The target was a DUF1653 domain-containing protein.

Target sequence: MRGLLSREIEQYGFICHCTEKDEMYYLTTGKTTTLYIIGSAEPHDEYEDEEEFYYTFFKEKRWQENAEIETYADHLDLLQMAERVHKYMANRARYVTTLKNMELRKQQKERMRYDK

Starting minibinder: SEYKRRQRELRRRIAAFLRRWAREHPDGLVTEELKHALMREIKRVVRELLEPIGAPRNAVLAAQYRAFAGFEELVERYGIEGAAREVERLERAV

All structures and outcomes described here were predicted by computation, not measured.

## Step 1: R11D

The replacement R11D, in the binder's first helix, was predicted to be tolerated. Neither arginine nor aspartate made lasting contact with the target, which probably explains why reversing the charge mattered little. The starting design remained the template, the best design so far and the basis for the next step.

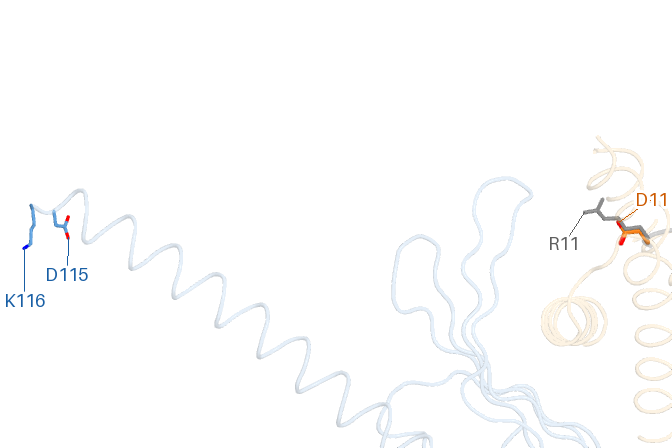
R11D with target D115 and K116, showing the old side chain in gray, the new one in orange and target residues in blue. Only one of the repeated predictions is pictured each time, with dashes for its possible hydrogen bonds; the text counts only contacts that most of the models share.

## Step 2: M39R and A59E

Together, M39R in helix 2 and A59E in helix 3 underperformed the template in silico. M39 had rested against target D22, and A59 against target I69, but the variant could not be placed reliably on the target. Charge may have been costly at either packed position.

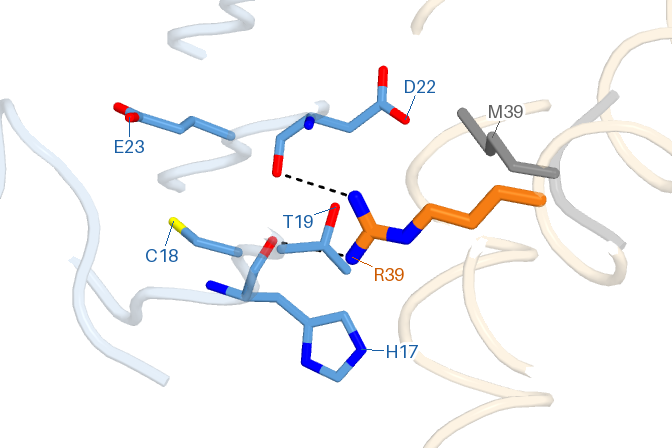
M39R with target H17, C18, T19, D22 and E23.

## Step 3: Y65A and R66K

With Y65A and R66K, both in helix 3, the design was expected to be a much stronger binder, and it became the template. Y65 had hydrogen-bonded to target D22 and packed against D22, M24 and I38, whereas alanine lay against target M24 and Y36. K66 kept arginine's salt bridge to target E60 and stayed near the like-charged target R62, without packing against it. It touched target Y36 where arginine had made a hydrogen bond.

Elsewhere, binder M39 gained contact with target M24, and binder L61 with target I38 and F58, while binder Y3 lost its hydrogen bond to target R62. Removing the bulky tyrosine may have let the helices settle onto the target's hydrophobic strand residues, though this step alone could not separate the two replacements.

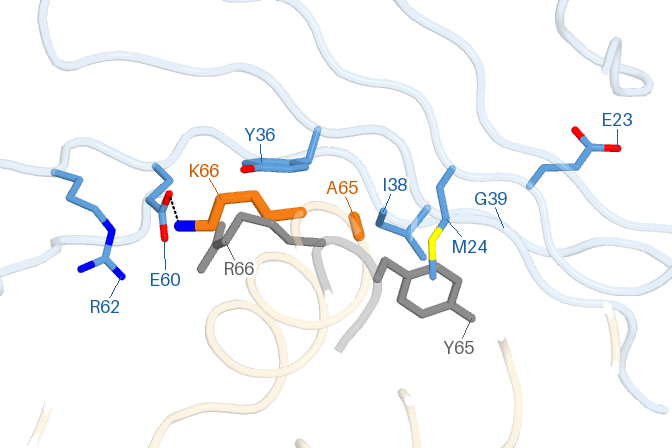
Y65A and R66K with target M24, Y36, I38, E60 and R62.

## Step 4: A59D

A59D scored below the template. Alanine had packed against target I69, which aspartate only grazed, and binder F68 lost contact with target T19. A carboxylate, which favors water or polar partners, was probably a poor neighbor for isoleucine.

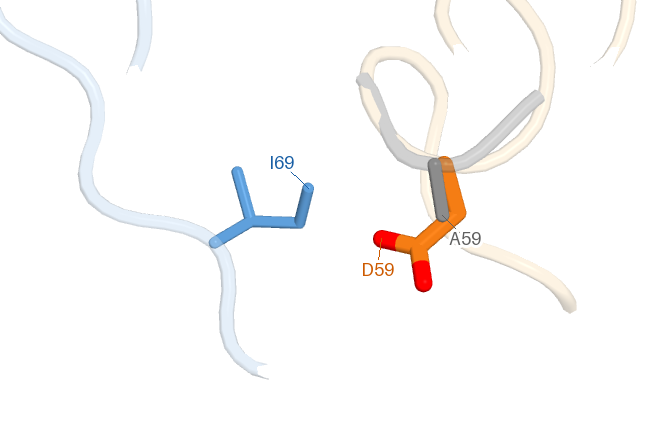
A59D with target I69.

## Step 5: K66R

Restoring arginine with K66R scored level with the template, which kept its lysine. Both side chains formed the salt bridge to target E60. Arginine leaned on target R62 instead of Y36, and binder Y3 regained its hydrogen bond to R62. Since the reversal made little difference, Y65A appeared to account for the gain in step 3.

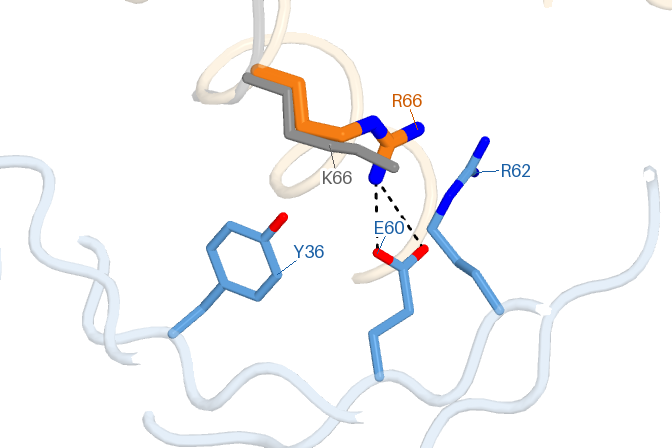
K66R with target Y36, E60 and R62.

## Step 6: A62Y

In helix 3, A62Y was predicted to be severely damaging. Alanine had sat against target Y36 and F58. Tyrosine reached target F58, E60 and I69 and hydrogen-bonded to E60. Other contacts formed too, but binder S1 and Y3 lost target E65, and binder A65 lost target M24. The large ring probably shifted the binder out of a fit that a methyl group had allowed.

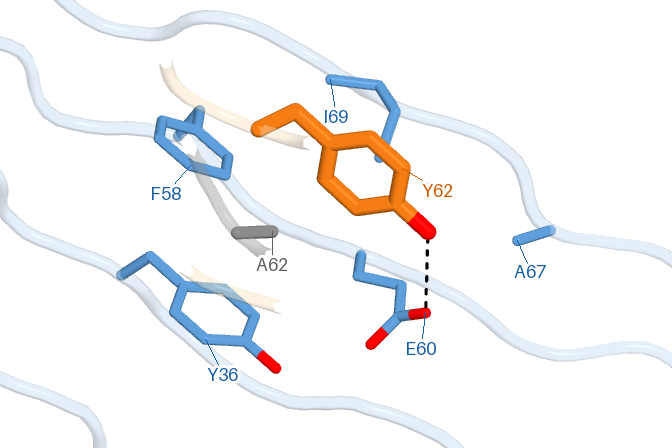
A62Y with target Y36, F58, E60, A67 and I69.

## Step 7: L61Q

The helix 3 replacement L61Q underperformed in silico. Glutamine touched target I38 and F58 just as leucine had, but binder F68 came away from target T19 and M24. A polar amide likely suited this hydrophobic patch less well, even though it reached the same partners.

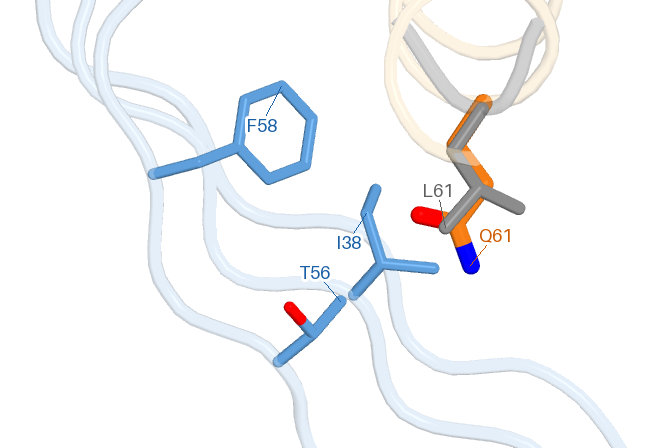
L61Q with target I38, T56 and F58.

## Step 8: L61V

L61V scored far below the template. Whereas leucine had lain against target I38 and F58, the valine variant had no dependable binding arrangement. Valine is shorter and branches next to the backbone, so it may have fallen short of the patch or sat poorly in the helix.

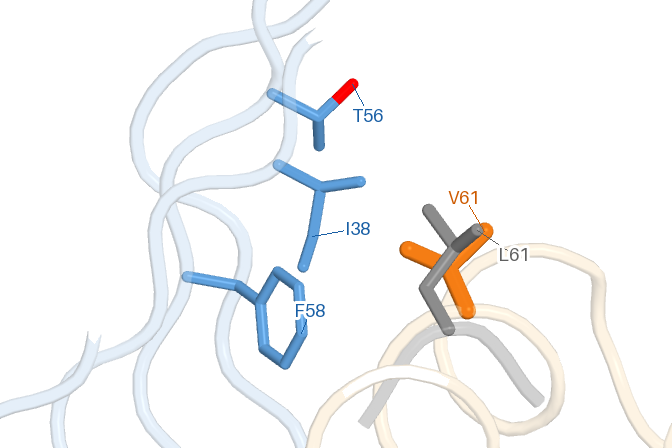
L61V with target I38, T56 and F58.

## Step 9: H36Y

H36Y, in helix 2, was predicted to be neutral and was not kept. Histidine had touched target loop residues T19, E20 and K21 and hydrogen-bonded to the E20 backbone. Tyrosine retained only the K21 contact, suggesting that histidine's other interactions brought little net benefit.

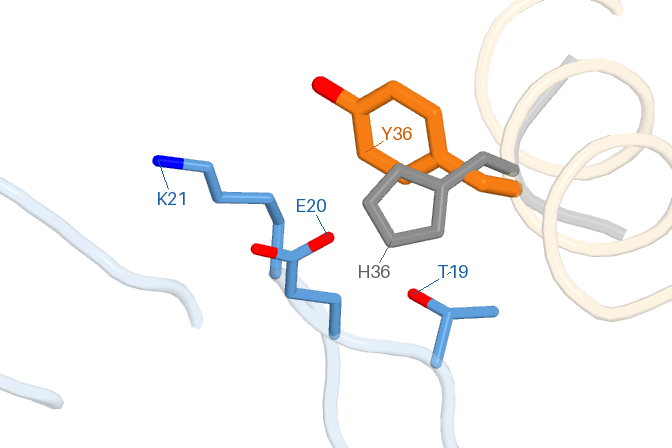
H36Y with target T19, E20 and K21.

## Step 10: N58F and A69T

Combining N58F and A69T in helix 3 gave what was expected to be a much weaker binder. N58 had packed against target F58 and hydrogen-bonded to target T71, while A69 had touched target H17 and Y26. The variant's placement was uncertain. Loss of the hydrogen bond or crowding at either site could have been responsible.

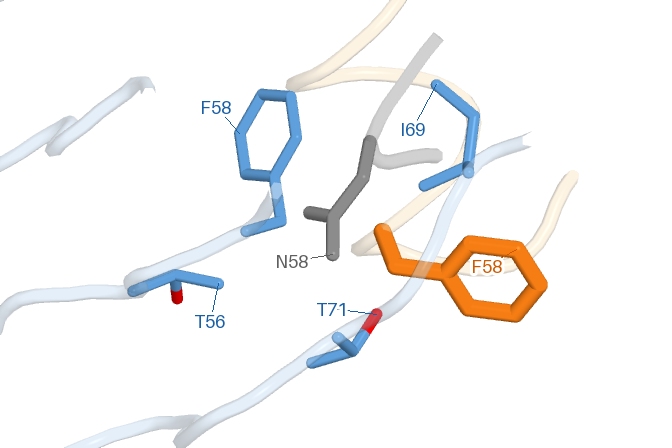
N58F with target T56, F58, I69 and T71.

## Step 11: A65S

A65S performed about as well as the template in silico, and alanine stayed. Serine met the same target residues, M24 and Y36. Its small size apparently preserved the fit despite the added hydroxyl.

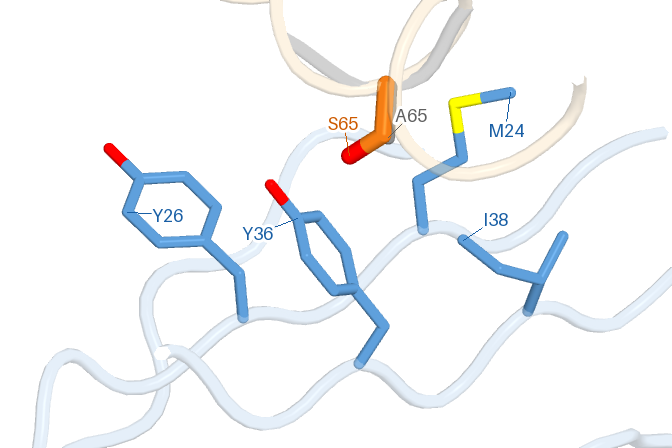
A65S with target M24, Y26, Y36 and I38.

## Step 12: L61M

The L61M variant was expected to be a weaker binder. Methionine kept the contact with target I38 but exchanged target F58 for T56. Hydrophobicity alone seemed insufficient here, and leucine's branched, less flexible shape may have fitted better.

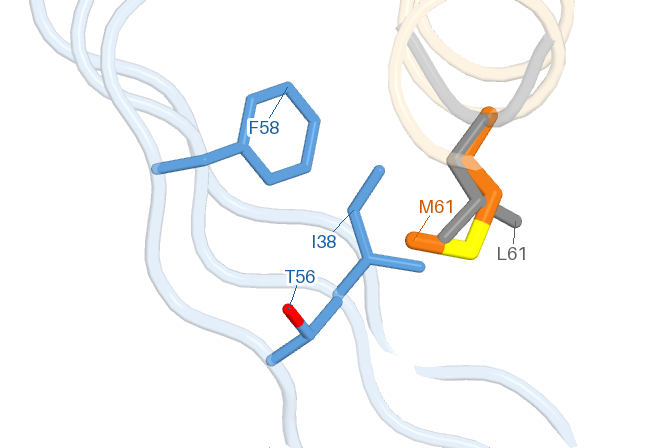
L61M with target I38, T56 and F58.

## Step 13: K35Y

K35Y, in helix 2, was predicted to be advantageous and entered the template. Lysine and tyrosine each only brushed target T19, and binder L61 lost its contact with target F58. The contacts did not explain the improvement.

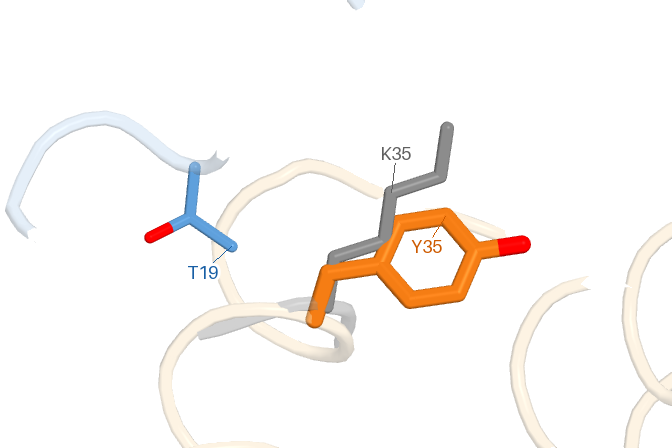
K35Y with target T19.

## Step 14: A65V

With A65V, the design scored below the new template. Valine kept alanine's contacts with target M24 and Y36 and added target Y26 and I38. Like tyrosine before it, valine may have been too bulky for the close approach that alanine and serine permitted.

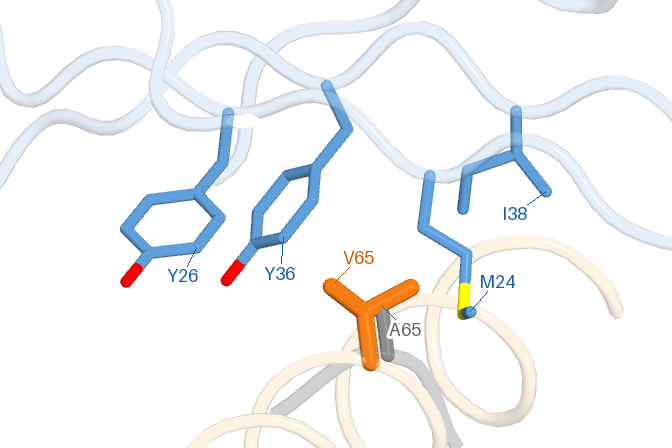
A65V with target M24, Y26, Y36 and I38.

## Step 15: L61I and E72F

The helix 3 pair L61I and E72F underperformed by a wide margin in silico. L61 had touched target I38, and E72 had hydrogen-bonded to target H17, but no reliable complex emerged for the variant. Isoleucine's valine-like branching and phenylalanine's inability to keep that hydrogen bond were both plausible causes.

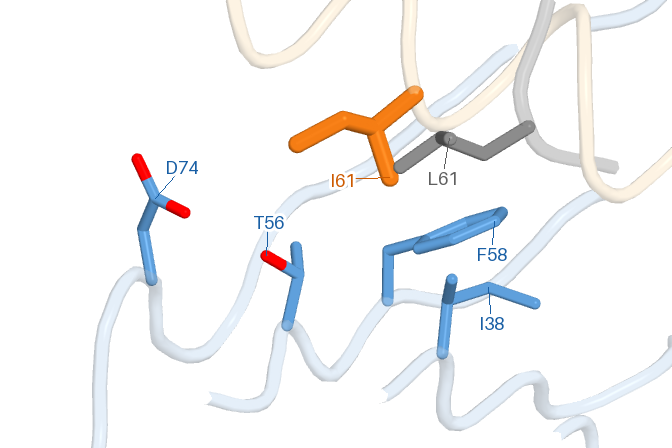
L61I with target I38, T56, F58 and D74.

## Step 16: Y3S and K66R

Y3S in helix 1, made together with K66R, was predicted to be damaging. Serine gave up tyrosine's packing against target E65, while arginine kept the salt bridge to target E60 and added packing against target R62. Binder M39, K43 and L61 gained contacts, but A59 lost target I69, and F68 lost target T19 and M24. Because K66R alone had been neutral, albeit on an earlier template, Y3S was the likelier cause.

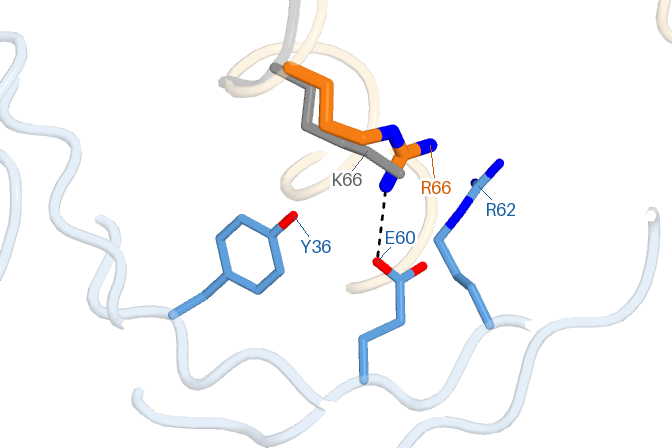
K66R with target Y36, E60 and R62.

## Step 17: H36D

H36D outperformed the template in silico and was carried forward. In that template, histidine had rested against target E20 and K21. Aspartate stayed against E20 and hydrogen-bonded to its backbone. A short carboxylate is a good acceptor for a backbone NH, which may have outweighed repulsion from the nearby E20 side chain.

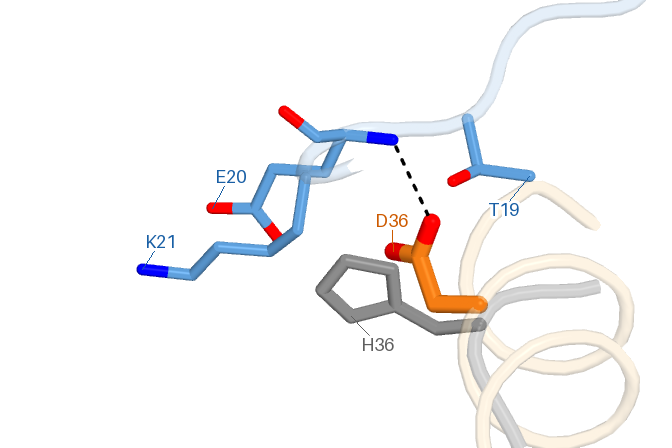
H36D with target T19, E20 and K21.

## Step 18: N58L

N58L scored below the template. Leucine spread across target T56, F58, I69 and T71, and binder K66 regained contact with target Y36, but asparagine's hydrogen bond to T71 disappeared. The extra packing apparently did not make up for that polar interaction.

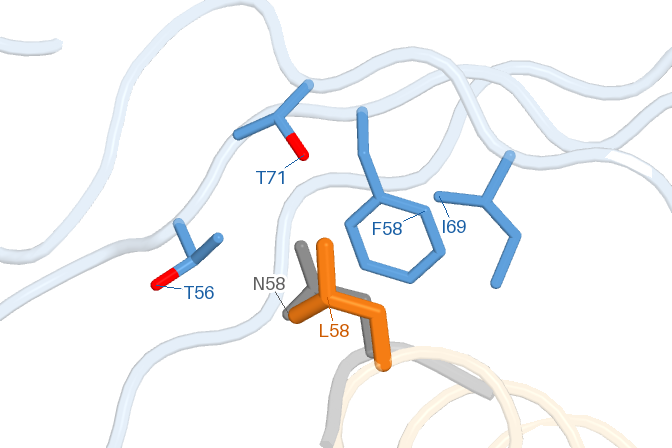
N58L with target T56, F58, I69 and T71.

## The final design and the target's preferences

The best design came from step 17 and carried K35Y, H36D, Y65A and R66K. It was expected to be a much stronger binder than the starting design.

Final sequence: SEYKRRQRELRRRIAAFLRRWAREHPDGLVTEELYDALMREIKRVVRELLEPIGAPRNAVLAAQAKAFAGFEELVERYGIEGAAREVERLERAV

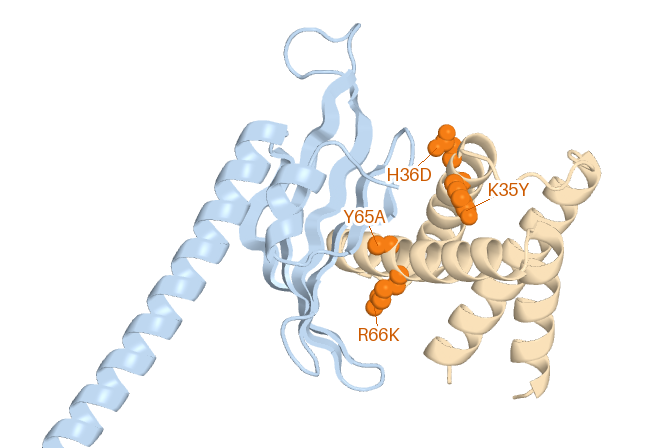
The final complex, with the target in pale blue, the binder in pale orange and side chains that differ from the start as orange spheres.

Above all, the predictions favored helix 3 lying against the target's strands, with small side chains facing target M24, Y36, F58 and I69. That meant alanine at binder positions 59 and 62, and alanine or serine at 65. Leucine was preferred at 61, against target I38, while binder F68 and A69 extended the packing toward target H17.

Around this center, the favored designs had polar partners: binder N58 for target T71, lysine or arginine at 66 for target E60, and binder D36 for the backbone of target E20. Binder K43, R57 and E72 paired with target D22, D74 and H17, respectively, though none was tested alone. Tyrosine was favored at binder position 35 for unclear reasons, and probably at 3, against target E65.

The predictions argued against bulk at binder positions 62 and 65, aspartate at 59, leucine at 58, and glutamine, valine or methionine at 61. Larger side chains that merely touched more of the target repeatedly scored below the ones they replaced.